# Design review: a minibinder against acylphosphatase

The target was acylphosphatase.

Target sequence: MRDEGTRRVRVLVSGQVQGVFFRATCAHEAEDAGVSGWVRNRSDGRVEAVFEGRPPAVAHMVAWMRHGPPEARVDAVAVSEEPAVEEPAAEAAPGGRSPSRPGTRAASEPAAGAHGFVVLR

Starting binder sequence: RRPPPFRFYRLTARTGGGETIFRGAARRLPDGRYEPVYDDPAEMAALDPALQASADEILVRGAASDDLEALRRELPAVVAERLPDGVTFTFRRL

Computed backbone of the complex, before any changes:
Amino acid sequence: MRDEGTRRVRVLVSGQVQGVFFRATCAHEAEDAGVSGWVRNRSDGRVEAVFEGRPPAVAHMVAWMRHGPPEARVDAVAVSEEPAVEEPAAEAAPGGRSPSRPGTRAASEPAAGAHGFVVLR
Amino acid sequence: RRPPPFRFYRLTARTGGGETIFRGAARRLPDGRYEPVYDDPAEMAALDPALQASADEILVRGAASDDLEALRRELPAVVAERLPDGVTFTFRRL
């Protein structure tokens, strides 16, 4: 769970970050880094993303979010750690072992695609 | 070094009802071709399909071309092939 080789973070970026292809370029970077998750524009003018994957790849995405695409001006980045959302492969879990924690996908969160990275509205 | 993964453009379409200004990009695919990308795909989907198809072609041609001035000279013919009379397109690389 902690330090298993999958990390999940939520990133909120403030600044002149909408209308400058932040979502599309973020998705490209995430796909290139092999990171799952999603990105969206918030109604408050921020860009919000969730990245899930190997810790070094997630760290790359967080670093990239500090700059964004060339037309963006990033004023602030807030990063929060979240429990990883595993494939349901094993909720059966874990057989009696120490499993992943069940129910980690809160109903109110957009689901990250198990097959990669998604641009949300 | 390597070609950039995105080229960015500001597009201006003039119609009988006024101007629509939007941004588009061309994303470089692994095989070296380009595909159009928009900052707000839903906004683009609301446009007249012929207008959207013309924007797509301009983005792809612009990204693939080393000579934007030649493309600008060809643009009226591109527009005439796809758009009703009274519509013009211009573009600017950002």

Every structure and binding effect described here was predicted by computation, not measured.

## The binder's strands and loops facing target F21 and H28

The first candidate changed the binder from A to V at position 25 and L to F at position 94, and computed binding went down. A25, on the second strand, had rested against target F21, while the terminal L94 only grazed target E71. The candidate could not be placed reliably on the target, and neither substitution could be blamed alone.

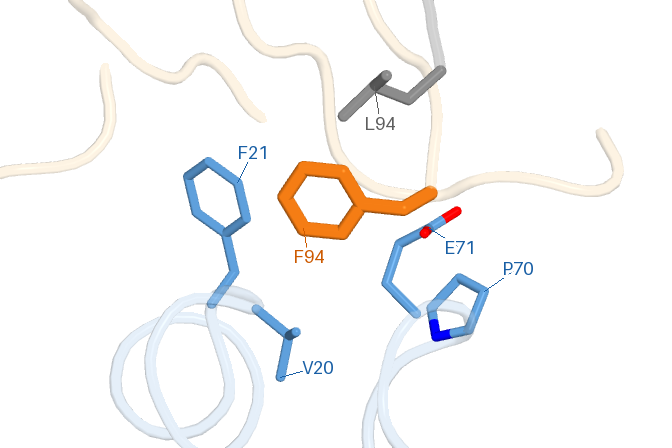
L to F at position 94, overlaid on the earlier pose, with the old side chain gray, the new one orange and target V20, F21, P70 and E71 blue. Only one of the repeated predictions is pictured each time, with dashes for its possible hydrogen bonds; the text follows the consensus of the predictions, so the two can differ.

A to L at position 25, made alone, scored below the starting design. No dependable pose emerged. Leucine is still hydrophobic, so the loss suggested that there was little room for extra bulk beside target F21.

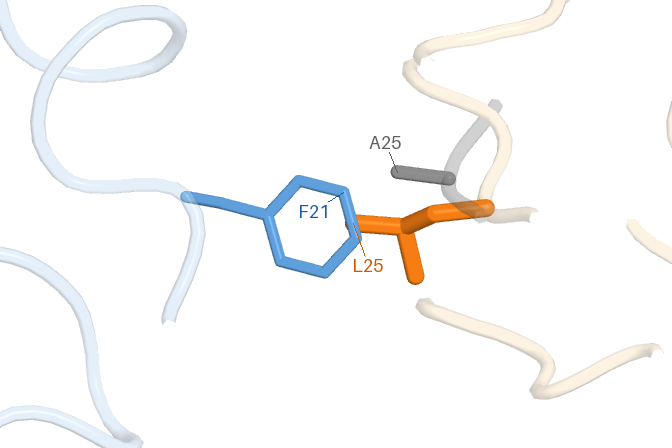
A to L at position 25, overlaid on the earlier pose beside target F21.

F to K at position 6 was predicted to be deleterious. On the first strand, F6 had lain across A24, T25 and H28 of a target helix. Flexible, charged lysine probably made a poor replacement for that flat ring, and the binder's placement became uncertain.

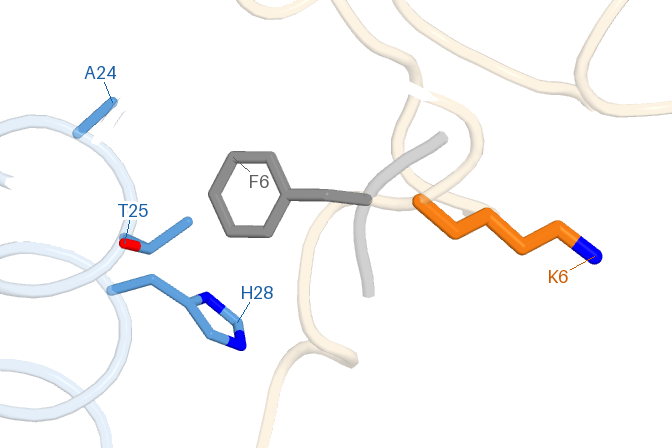
F to K at position 6, with target A24, T25 and H28.

With F to G at position 6 and D to L at position 39, the modelled interaction got weaker. The binder's loop residue D39 had touched target G19 and F21, hydrogen-bonded to the F21 backbone and formed a salt bridge with target R23. A leucine side chain can make neither polar interaction, and glycine removed the ring at position 6. Either change could have left the complex poorly defined.

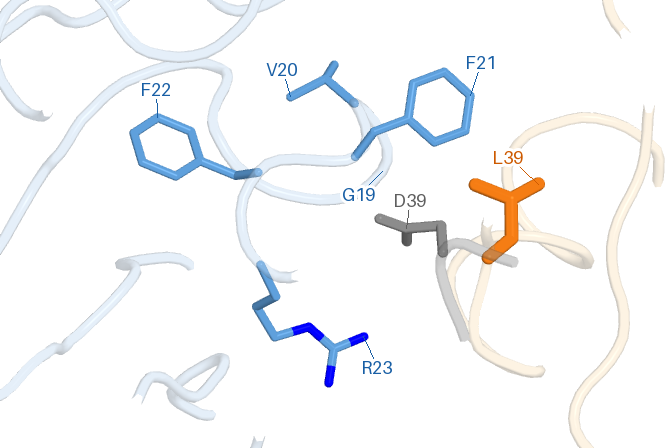
D to L at position 39, with target G19, F21 and R23.

The next candidate combined P to L at position 5, F to Q at position 8 and R to E at position 23, for a predicted loss. Binder P5 had met target H28, F8 had covered target F21, T25 and P70, and binder R23 had leaned on target F21. Making this largely nonpolar contact more polar may have hurt, but there was no trustworthy pose to check.

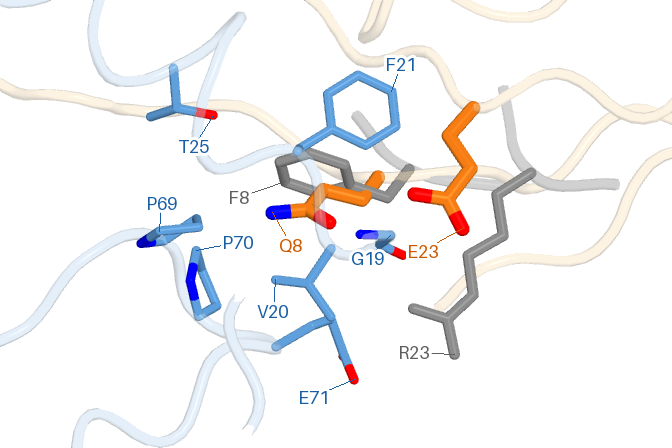
F to Q at position 8 and R to E at position 23, with target F21, T25, P70 and E71.

Computed binding went down with F to V at position 6. Valine is hydrophobic and suits a strand, yet the binder found no clear position. It was probably too short to span target A24, T25 and H28.

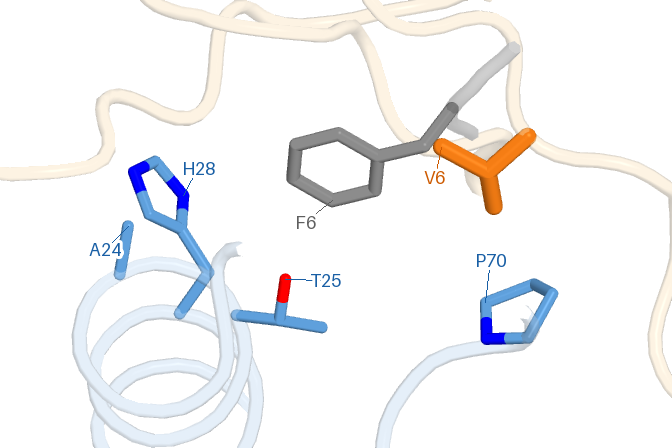
F to V at position 6, with target A24, T25, H28 and P70.

A candidate carrying F to R at position 6, D to Q at position 39 and L to I at position 94 scored below the starting design. It gave up both the ring against the target helix and the negative charge paired with target R23. Its pose was unresolved, and the individual effects could not be separated.

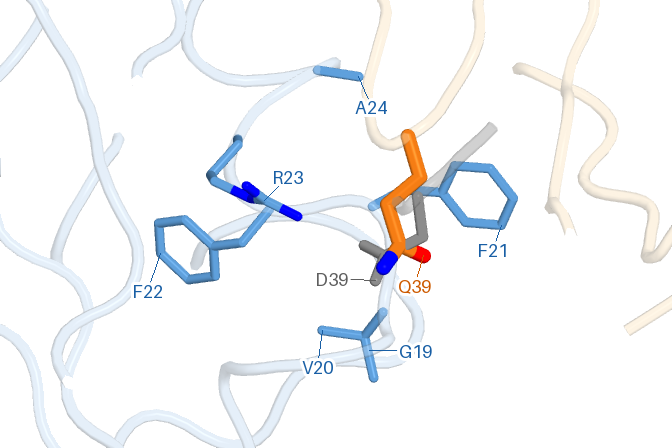
D to Q at position 39, with target G19, F21 and R23.

On its own, F to R at position 6 weakened the modelled interaction. New contacts could not be assigned with confidence. Together with lysine and valine, arginine suggested that the surface around target T25 and H28 preferred an aromatic ring to length or hydrophobicity alone.

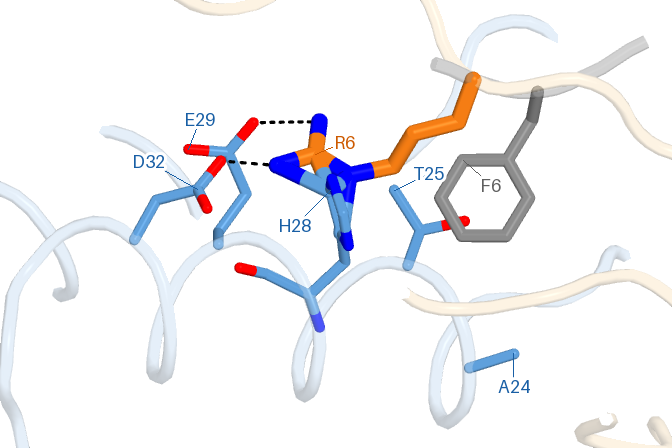
F to R at position 6, with target A24, T25, H28, E29 and D32.

R to T at position 23 brought a predicted loss. The binder's long arginine had reached target F21 from the second strand. Short, branched threonine probably could not, although the model was too uncertain to show this.

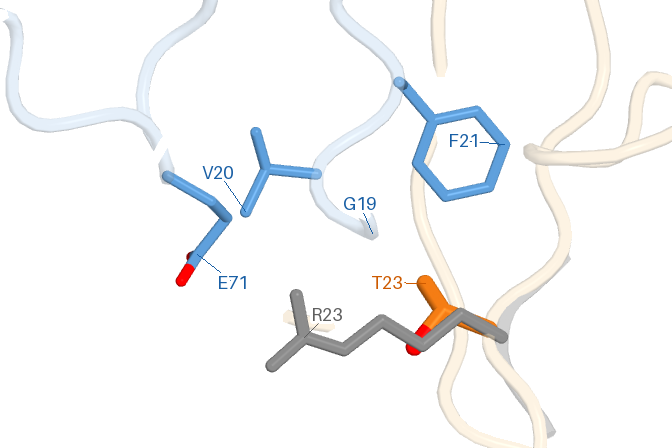
R to T at position 23, with target G19, V20, F21 and E71.

F to L at position 8 was predicted to be deleterious, leaving the starting sequence as the best design so far. No reliable pose was found. Leucine may have filled the space among target F21, T25 and P70 less completely than the broader ring.

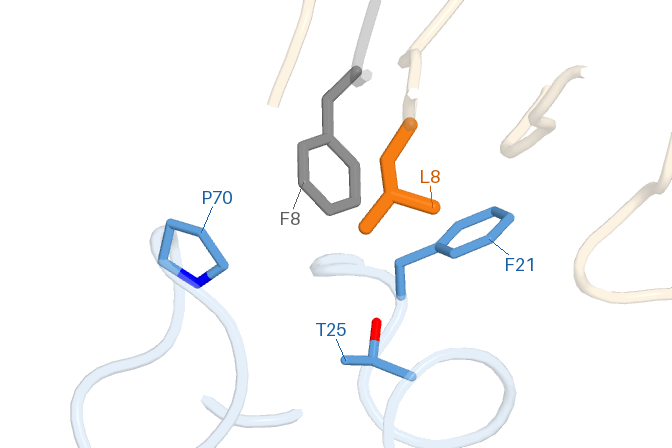
F to L at position 8, with target F21, T25 and P70.

## The binder's loop at positions 38 to 42 and the side facing target E71

Y to H at position 38 produced a large predicted gain, and this candidate became the best design so far. Both side chains only brushed target F21, so direct contact did not explain it. Elsewhere, binder R10 and R23 gained salt bridges to target E71 and binder V37 settled against target F21, while binder R27 lost its bridge to target E31. Histidine may have altered the loop and let the binder seat differently.

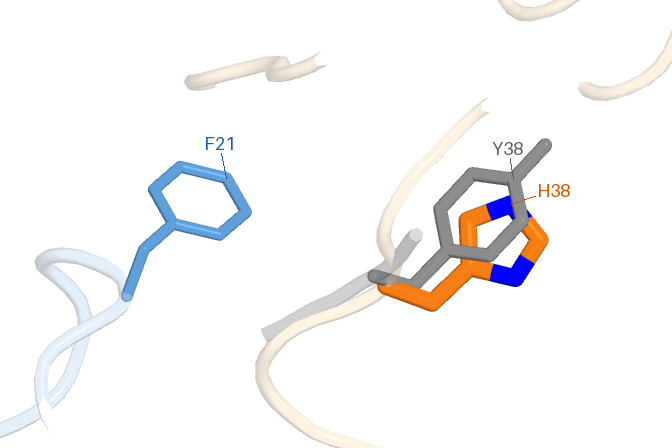
Y to H at position 38, with target F21.

On that background, R to K at position 23, D to E at position 40 and P to E at position 41 sent computed binding sharply down. Binder R23 had lain along target V20 and F21 while pairing with E71, whereas binder D40 and P41 had been marginal contacts. The candidate had no settled pose. Lysine kept the charge without arginine's flat head, but the loop substitutions could equally have been responsible.

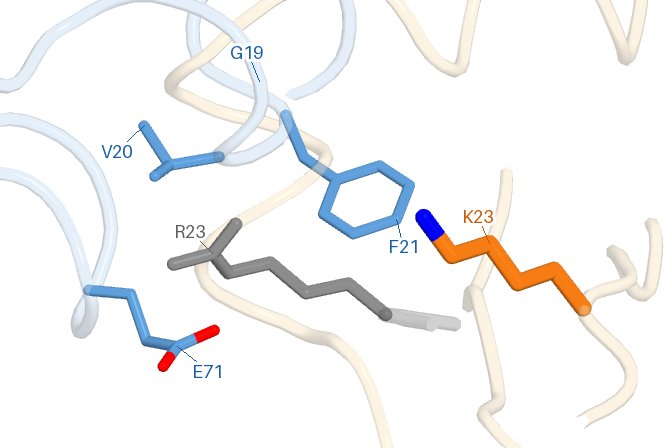
R to K at position 23, overlaid on the earlier pose, with target V20, F21 and E71.

L to V at position 94 scored above the best design so far and was kept. The binder's last residue rested on target E71 both before and after, so the contacts did not reveal why the smaller side chain was favored.

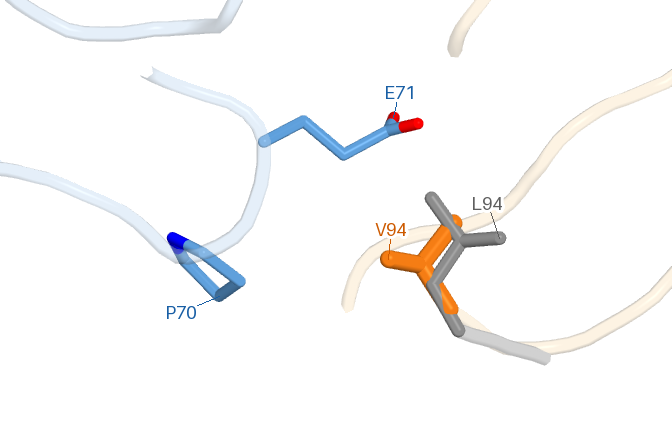
L to V at position 94, with target P70 and E71.

Adding G to A at position 24 and P to Q at position 41 made the modelled interaction stronger, and both were carried forward. Position 24 still only skimmed target F21. Q41 lightly touched target Q18, G19, R23 and N41, where proline had made no lasting contact, while binder D39 lost hydrogen bonds to target G19 and R23. Alanine may have steadied the second strand, or glutamine may have improved the loop's fit.

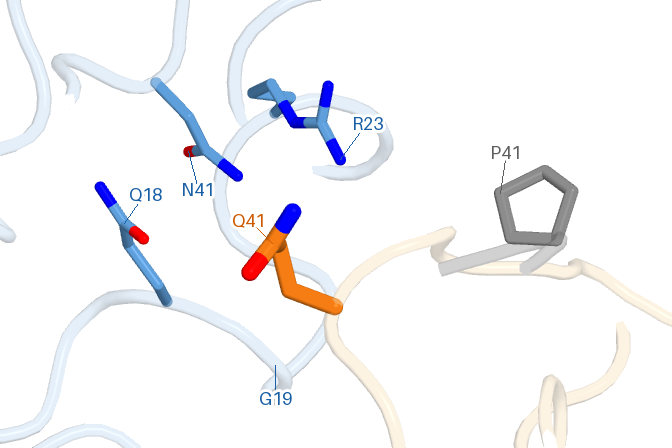
P to Q at position 41, with the old binder overlaid on the new pose near target Q18, G19, R23 and N41.

## The target's H28 edge and its loop around F21

P to A at position 5, G to A at position 17 and L to A at position 51 were together predicted to be beneficial, and all joined the best design so far. A5 kept proline's contact with target H28, while position 17 in a loop and position 51 in the first helix made no persistent target contact. Binder Q41 now packed against target Q18, and binder V94 against target P70. The effect may have been indirect, and no single substitution could be credited.

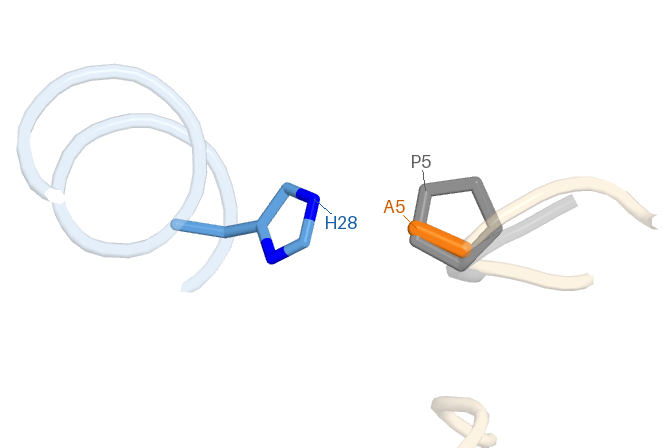
P to A at position 5, with target H28.

R to L at position 23 caused a large predicted loss. Leucine could in principle cover target V20 and F21, but it could not replace the salt bridge to target E71, and no convincing complex was modelled. Taken with the threonine result, this suggested that the position needed arginine's reach and charge.

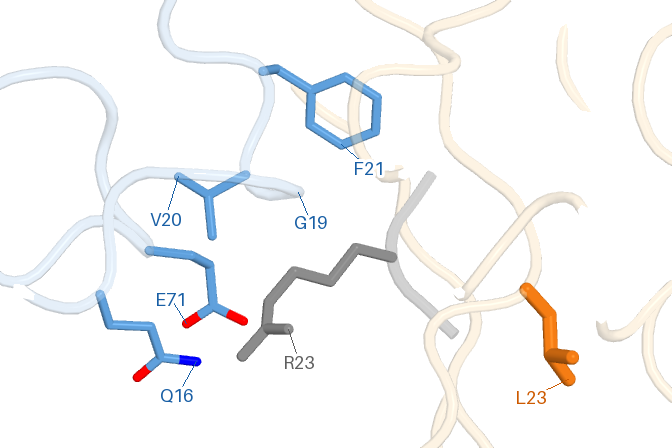
R to L at position 23, overlaid on the earlier pose, with target V20, F21 and E71.

The candidate with D to H at position 39, A to H at position 42 and R to D at position 92 scored far below the best design so far. H39 only grazed target R23, losing aspartate's salt bridge there and its hydrogen bond to the target F21 backbone. Position 42 left target G19, and position 92, on the fourth strand, lost its salt bridge to target E71, which an aspartate would tend to repel. Binder R23 and Q41 also came away from target F21 and Q18, respectively. Any of these losses could have contributed.

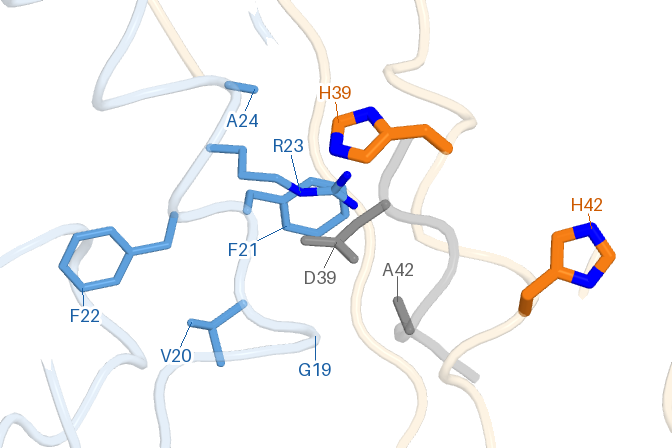
D to H at position 39 and A to H at position 42, with target G19, F21 and R23.

With A to H at position 5, the modelled interaction got much weaker. H5 kept the contact with target H28 and even added a hydrogen bond to it. However, binder D40 took over from D39 at target G19 and the F21 backbone, and binder R23 lost its packing against target E71. The larger side chain may have shifted the binder, gaining a local bond at the expense of the wider fit.

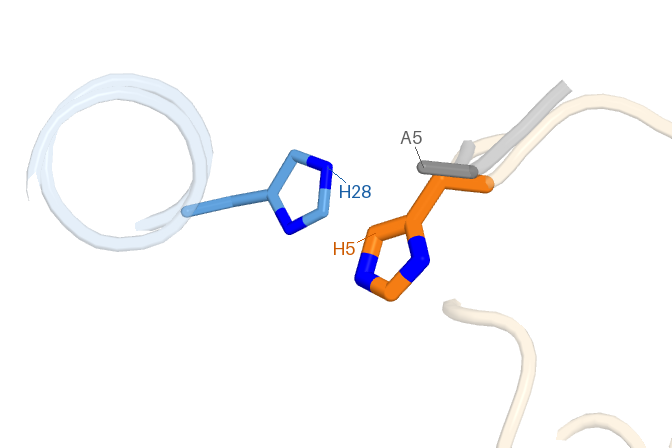
A to H at position 5, with target H28.

## The whole interface

The best design overall carried A5, A17, A24, H38, Q41, A51 and V94. It scored far above the starting design, and its interface was predicted with confidence.

Final binder sequence: RRPPAFRFYRLTARTGAGETIFRAAARRLPDGRYEPVHDDQAEMAALDPAAQASADEILVRGAASDDLEALRRELPAVVAERLPDGVTFTFRRV

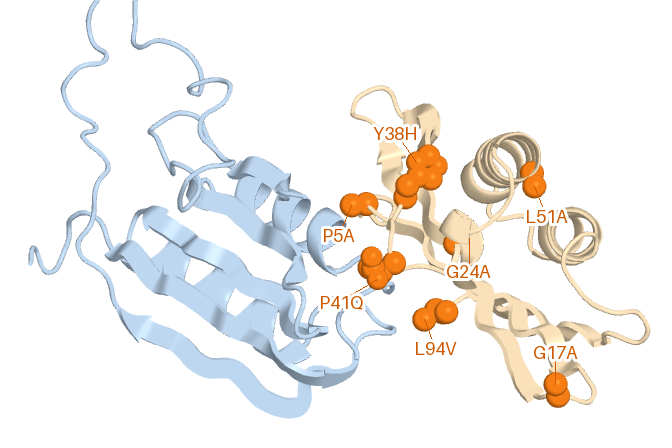
The final complex, with the target pale blue, the binder pale orange and side chains that differ from the start as orange spheres.

The predictions favored a binder that surrounded target F21, with phenylalanine at position 8, a small alanine at position 25 and arginine at position 23, plus phenylalanine at position 6 against target T25 and H28. Complementary charges flanked this patch: binder R10, R23 and R92 paired with target E71, and binder D39 and D40 with target R23. Of these charged residues, only binder R23 was tested alone, although every candidate that replaced D39 lost computed binding.

The predicted gains came from the margins of the interface or beyond it: histidine at position 38, valine at position 94, and the grouped substitutions that brought in Q41 and the alanines. The predictions argued against removing the rings at positions 6 and 8, enlarging the alanines at positions 5 and 25, or giving up the charges facing target E71 and R23.